Student: A tyrosine sits beside a run of charged residues on a helix of this target, an acyl-CoA thioesterase from Rhizobiaceae. How does an antibody Fv approach it?

The target sequence: MHSFAYISYAEEALADFWAAHAPDMPLPAFGVSRVGCQLHRALQVGETVTTAVRVSKIGGKTAGFSILMERGTELVAEAEIVWAACNPDTGEPIPLPEDLRDWLYKYLE

The starting Fv: VH: QVQLQESGPGLVKPSQTLSLTCSFSGFPLISDGIRAGWIRQPSGKGLEWLAHILRYDVKLYNPSLKSRLTISKDTSKNQVSLKITSVTAADTAVYFCAHRPRNQPAYEYWGQGTLVTVSS VL: DIQMTQSTSSLSASVGDRVTITCRASQSIDELLNWYQQKPGKAVKLLIYYADILQSGVPSRFSGSGSGTDYTLTISSLQQEDFATYFCQQTYDFPWTFGQGTKLEIK

Predicted structure:
């Protein structure tokens, strides 16, 4: 399986997690500041995986998410996606709102 | 005006459970959510963070003490409580409750503190 | 755990002096650094949050600065009421640790 496919699965899983769980509060703009993926074994065509999304890191201006891709109980791949809060007009990094940092603790692994 | 008041037993015997209550006035906890914690200070020493209850009923504990601590809330009484089990002389301290208003990273409001002595 | 170190436990100064109190974190804390003032028999008072934001009602002679691991609290002209113990605290990562305090005394 192509390496971009694993990253694409991770980004889709994070988008689904956010859509399902996003807090009812004003949110900053987010940009992706880092994406990483560790492959433990290749998937064959037709194999399915389940994804689990957790908060991996809560910084002052960034939030890190871990995405585990598993087949049954076997870890196939793991990704980390880091979002940076930014000013939508200037693009400059801004602090995460403290109410949002409190919410992220709910999902911290 | 927000005010916090600690209530505690004053004196507790070793091995017993220490129970503390923080009462809020001037601000209903329901309207801002629960963002309160407990800090202690042994005589002549620094501040030690113990526990904090966040919005969404998330409870955080100092890992060195986690097995002995329980933080809870009672929004109908505008109160946050802390229990410390199996106390020893090392738990003798002034105990403070403190509050972080919405979007505040710091403990903006503190109680006056209540002394708890653990003595045979 | 993130350790907060205030290298000076006691500092002597006179009214009118410029005073600087330092605080070092064991890792970068993204300016999630608070300063508190403690006096005997009084509630702890928040002075500075997010490293350099002055809390409402705090005199403008107090200021904070720093980034990464190194932070300072400055009192530009010391007043009689400023003799107290000062604590830094990080709220970047749990447990939310305090520095051991710096006692500011009359010289």

Tutor: Its heavy chain meets that tyrosine, Tyr105, and the acidic Glu98, Asp99 and Asp102. Its light chain reaches Arg101 and the loop from Gly59 to Lys61. Target residues have no prefix, while H: and L: mark the antibody chains, each numbered sequentially. None of these binders has been made or assayed, so every structure and outcome is a prediction.

Student: The first step combines H:R35K, H:Y56R and L:D30I. H:Arg35 forms a salt bridge with Asp102, H:Tyr56 rests against Trp103, and L:Asp30 hydrogen-bonds to the Gly60 backbone. What happens?

Tutor: It scores far below the start, which remains our template, the best design so far. No reliable pose emerges, so the blame cannot be divided.

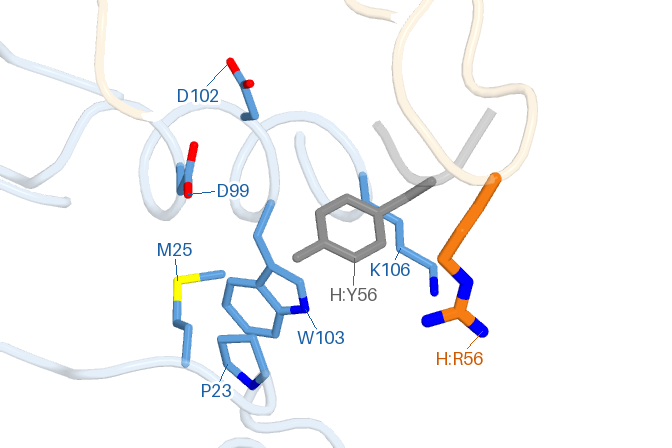
H:Y56R overlaid on the earlier pose near Trp103 and Asp102, with the old side chain gray, the new one orange and target residues blue. Throughout, dashed lines are the polar contacts of just the one model drawn; the text follows the consensus of the predictions, so the two can differ.

Student: What about H:V58L with H:Q104N? H:Val58 touches Tyr105 and Lys106, while H:Gln104 only grazes Glu98.

Tutor: The pair scores far below the template. Both mutations are conservative, yet the complex cannot be modelled with confidence, leaving no contacts to explain why.

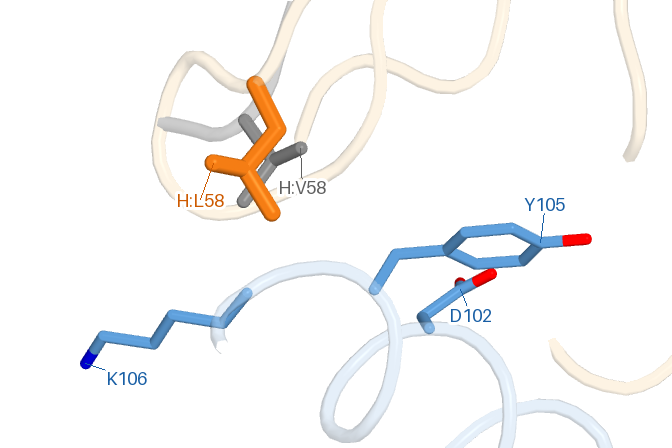
H:V58L beside Asp102, Tyr105 and Lys106.

Student: And H:V58I alone, at that same contact with Tyr105 and Lys106?

Tutor: It scores about level, so the template stands. Isoleucine touches the same residues, and its extra carbon appears to be tolerated without adding much.

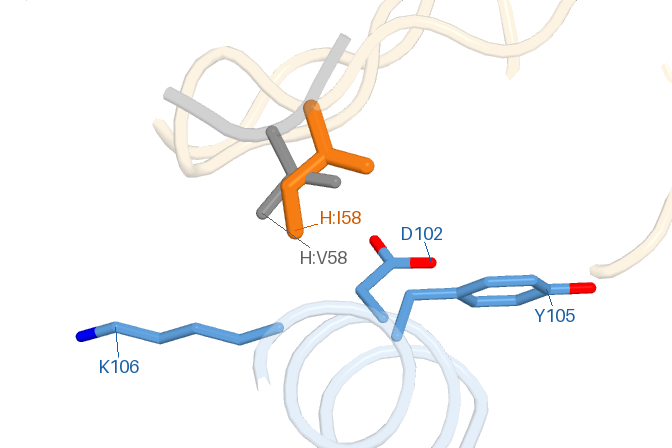
H:V58I beside Asp102, Tyr105 and Lys106.

Student: Next come H:L54I, H:N103R and L:L32R. H:Leu54 lies against Asp102 and Tyr105, H:Asn103 hydrogen-bonds with Asp99, and L:Leu32 skims Gly60, Glu98 and Arg101.

Tutor: Together they score below the template. H:Ile54 keeps its contacts, and L:Arg32 gains backbone hydrogen bonds and a salt bridge to Glu98, but sits near the positive Arg101. Asp99 loses its bonds to H:103 and H:Arg55. Those losses and the repulsion may outweigh the gains.

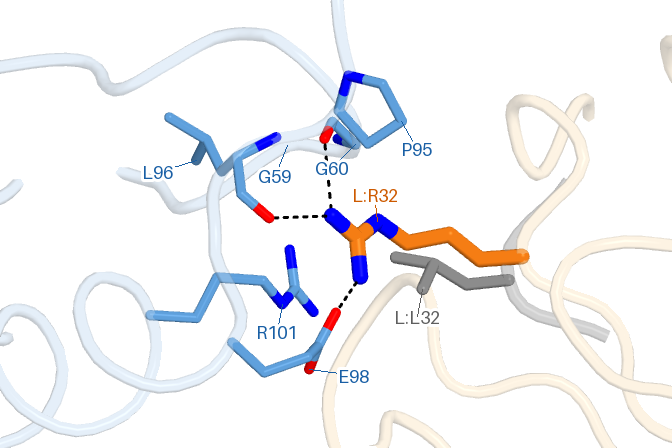
L:L32R among Gly60, Leu96, Glu98 and Arg101.

Student: Suppose that loosely engaged leucine takes L:L32H, alongside L:F94Y, where the phenylalanine brushes Tyr105?

Tutor: This scores above the template and replaces it. L:His32 settles against Gly60, while L:Tyr94 still hardly reaches Tyr105. Elsewhere, L:Tyr50 gains a hydrogen bond to Glu98, and H:Arg35 takes over Asp99 from H:Arg55. A closer fit at the loop may help, though neither mutation is isolated.

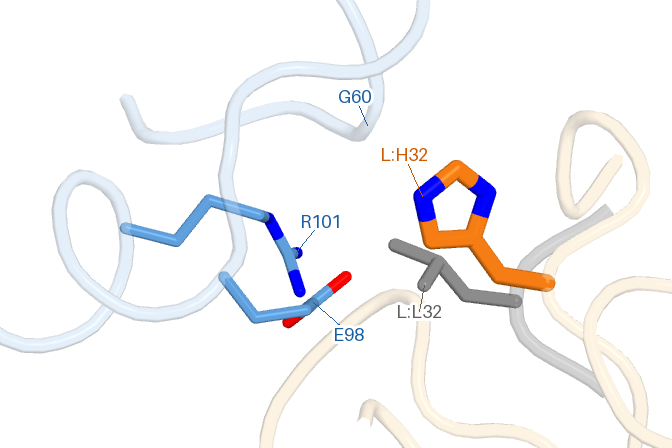
L:L32H near Gly60, Glu98 and Arg101.

Student: Then H:Q104Y, L:D30Y and L:T91V? H:Gln104 grazes Glu98, L:Asp30 now pairs with Lys61, and the L:Thr91 backbone bonds to Arg101.

Tutor: That scores below the new template. H:Tyr104 stays peripheral and L:Val91 keeps the backbone bond, but L:Tyr30 finds no stable partner, and H:Arg100 lets go of Glu98. The lost salt bridges are a plausible cause.

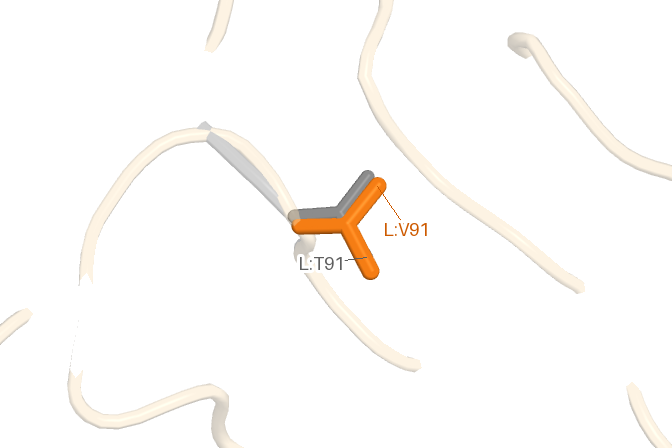
L:T91V, with no target residue close enough to draw.

Student: How do H:L54I, H:R102P and H:N103R fare? Here H:Leu54 touches Asp102, while Asp99 has a salt bridge from H:Arg102 and hydrogen bonds with H:Asn103.

Tutor: They score below the template. H:Ile54 still meets Asp102, but the proline and new arginine scarcely reach Asp99. Giving up that polar network probably costs more than a new contact between L:Tyr50 and Pro95 returns.

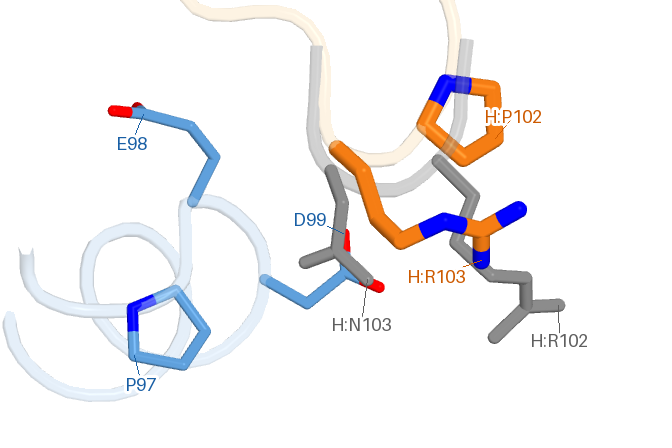
H:N103R and H:R102P beside Pro97, Glu98 and Asp99.

Student: H:Leu60 leans on Tyr105. What does H:L60F do?

Tutor: It scores above the template and is carried forward. Phenylalanine also lies against Tyr105, and its ring may offer the tyrosine a better surface. The gain belongs to this one mutation, and comes despite lost salt bridges from H:Arg35 to Asp102 and H:Arg100 to Glu98.

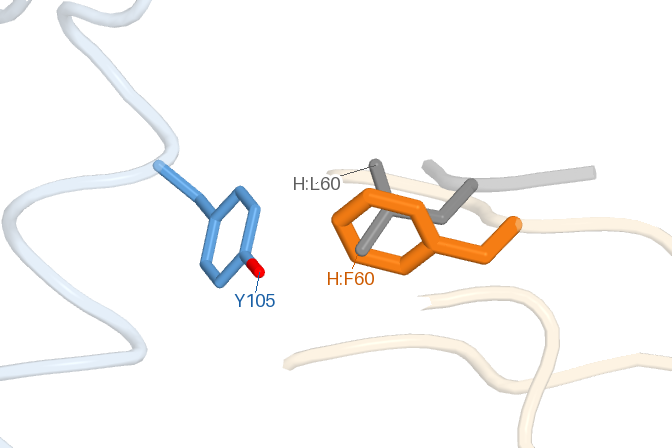
H:L60F next to Tyr105.

Student: Now take H:L54V, L:Y50F and L:Y92M. H:Leu54 contacts Asp102 and Tyr105, L:Tyr50 touches Pro95 and bonds to Glu98, and L:Tyr92 covers Gly59 and Gly60, its backbone bonding to Arg101.

Tutor: The result scores far below the template. L:Met92 preserves those contacts, but H:Val54 misses Tyr105, L:Phe50 loses Glu98, and L:Glu31 parts from Lys61. The missing hydroxyl at L:50 and smaller side chain at H:54 may both matter, even though L:His32 picks up Glu98.

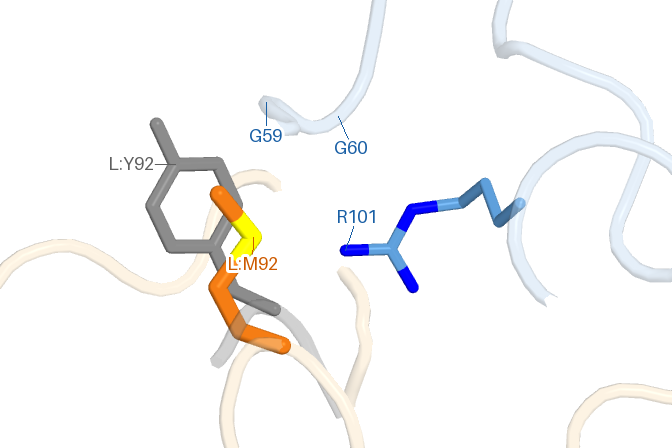
L:Y92M beside Gly59, Gly60 and Arg101.

Student: What of H:L54I, H:V58I and L:D30E? The leucine meets Asp102 and Tyr105, the valine now meets Lys106, and the aspartate only skims Gly60 and Lys61.

Tutor: This set scores above the template, and all three are kept. L:Glu30 hydrogen-bonds to the backbone of Gly60 and Lys61, H:Ile58 spans Tyr105 and Lys106, and H:Ile54 retains Asp102. Glutamate's longer reach is an appealing explanation, since H:V58I alone is neutral on an earlier template, but the credit stays shared.

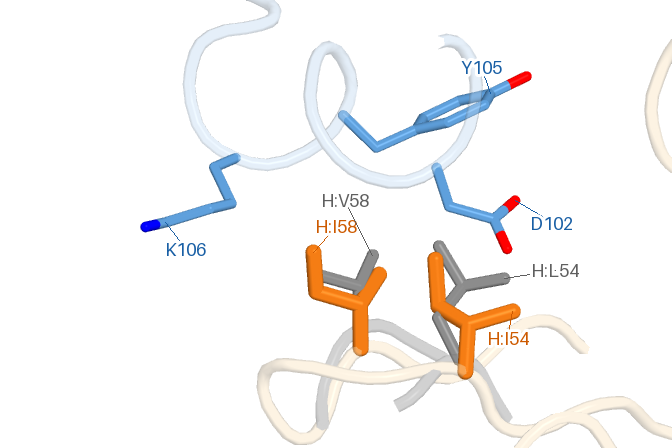
H:V58I and H:L54I near Asp102, Tyr105 and Lys106.

Student: Consider L:E30Y with L:D93K. L:Glu30 has those backbone bonds, and L:Asp93 brushes Tyr105.

Tutor: It scores far below the template. Neither new residue holds a steady contact, and the links from L:Glu31 to Lys61 and L:His32 to the Gly60 backbone disappear. Removing acids and adding a lysine may make this surface a poorer match for the Lys61 loop.

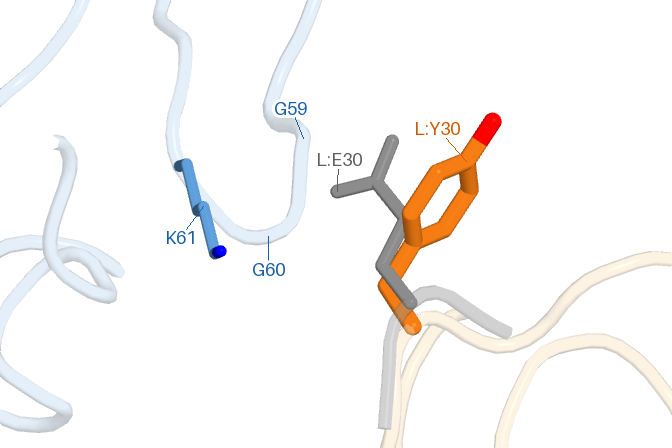
L:E30Y by Gly59, Gly60 and Lys61.

Student: And H:R35Y, L:H32E and L:Y94W? H:Arg35 pairs with Asp99, L:His32 bonds to the Gly60 backbone, and L:Tyr94 now rests on Tyr105.

Tutor: These score far below the template, with no trustworthy pose. Dropping a positive charge and adding a negative one near an acidic helix could be responsible, but that is inference from chemistry alone.

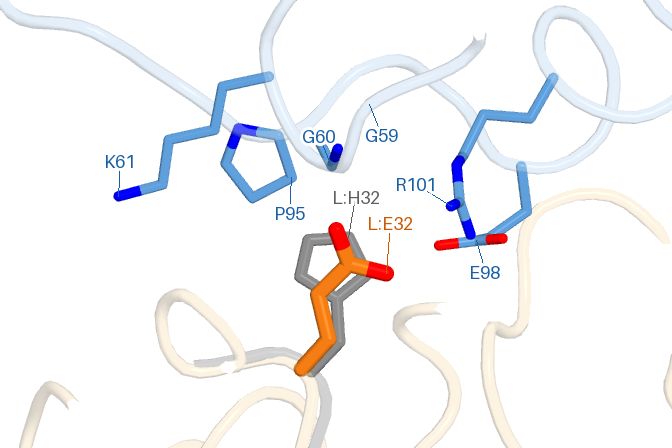
L:H32E overlaid on the earlier pose near Gly60, Glu98 and Arg101.

Student: In this template H:Arg102 hardly touches Asp99. What comes of H:R102S?

Tutor: It scores about the same and is not adopted. Serine makes a hydrogen bond to Asp99, a reminder that an added bond need not improve predicted binding.

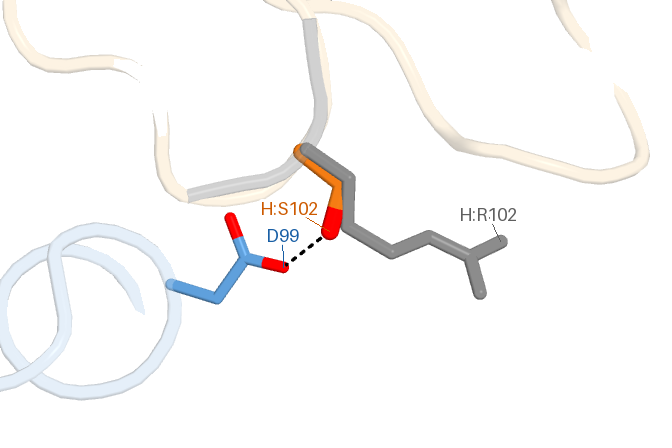
H:R102S next to Asp99.

Student: How about H:P105R and L:E30Q? H:Pro105 sits against Glu98, and L:Glu30 holds the loop backbone.

Tutor: The variant scores far below the template, and its placement is uncertain. Arginine might seem suited to Glu98, but replacing proline could reshape the antibody loop, and the glutamine may contribute too.

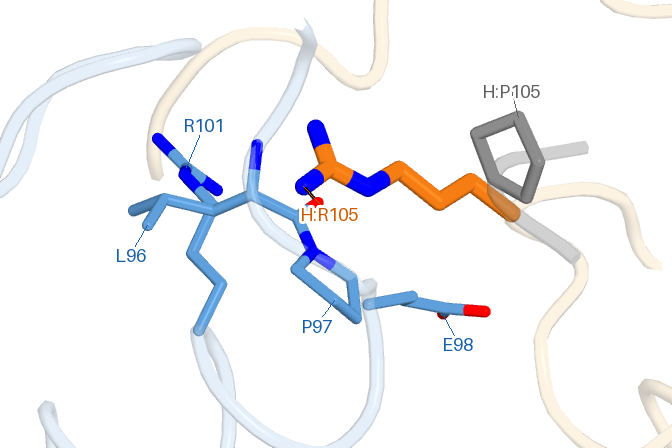
H:P105R near Pro97, Glu98 and Arg101.

Student: Another step joins H:R35K, H:I58W and H:N103K. H:Arg35 pairs with Asp99, H:Ile58 touches Tyr105 and Lys106, and H:Asn103 bonds with Glu98 and Asp99.

Tutor: It scores far below the template and yields no dependable pose. Tryptophan may be too bulky, and lysines may not reproduce the hydrogen bonding of arginine or asparagine, but these causes cannot be separated.

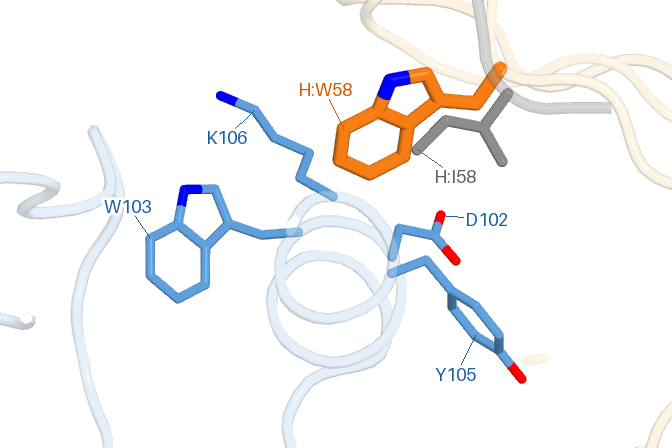
H:I58W overlaid on the earlier pose near Trp103, Tyr105 and Lys106.

Student: What about H:I54V with L:E30Q? H:Ile54 touches Asp102, and L:Glu30 bonds to Gly60 and Lys61.

Tutor: That pair scores far below the template. H:Val54 keeps Asp102, but L:Gln30 bonds only to Gly60. Although L:Asp93 gains a bond to Tyr105, H:Ile58 slips off that residue and H:Tyr56 off Lys106. Two small changes seem to loosen both ends of the interface.

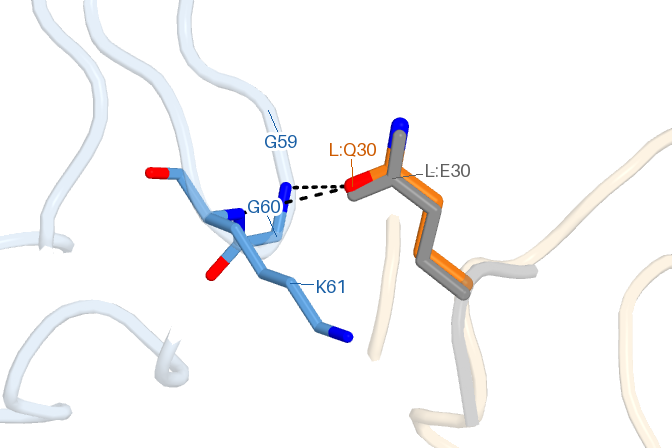
L:E30Q by Gly59, Gly60 and Lys61.

Student: Which design comes out best overall?

Tutor: The one carrying H:L54I, H:V58I, H:L60F, L:D30E, L:L32H and L:F94Y. It scores far above the start, with a confidently predicted interface.

Its sequence: VH: QVQLQESGPGLVKPSQTLSLTCSFSGFPLISDGIRAGWIRQPSGKGLEWLAHIIRYDIKFYNPSLKSRLTISKDTSKNQVSLKITSVTAADTAVYFCAHRPRNQPAYEYWGQGTLVTVSS VL: DIQMTQSTSSLSASVGDRVTITCRASQSIEEHLNWYQQKPGKAVKLLIYYADILQSGVPSRFSGSGSGTDYTLTISSLQQEDFATYFCQQTYDYPWTFGQGTKLEIK

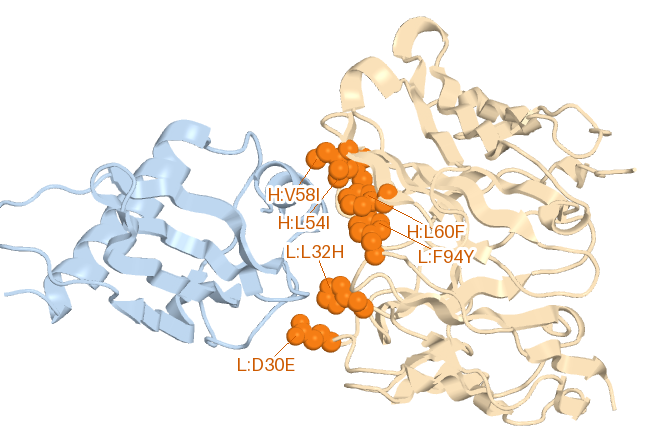
The whole final complex, with the target pale blue, the binder pale orange and side chains that differ from the start as orange spheres.

Student: So what does this target want from a binder?

Tutor: Around Tyr105, the predictions favor aromatic rings at H:60 and L:94 and a moderately sized, branched side chain at H:58, with H:Ile54 and H:Tyr56 covering the neighboring helix. Only the phenylalanine at H:60 has a gain shown in isolation.

Along the acidic stretch, they favor H:Arg35 and H:Arg100 for Asp99 and Asp102, H:Asn103 for hydrogen bonds, and H:Pro105 and L:Tyr50 against Glu98. At the glycine loop, they favor glutamates at L:30 and L:31 and histidine at L:32, while the backbones of L:91 and L:92 hold Arg101.

They lean against uncharged residues at L:30, arginine or glutamate at L:32, valine at H:54, leucine or tryptophan at H:58, long basic side chains at H:103, and replacing H:Arg35. Each of those warnings comes from combined mutations, so none is established for a single position.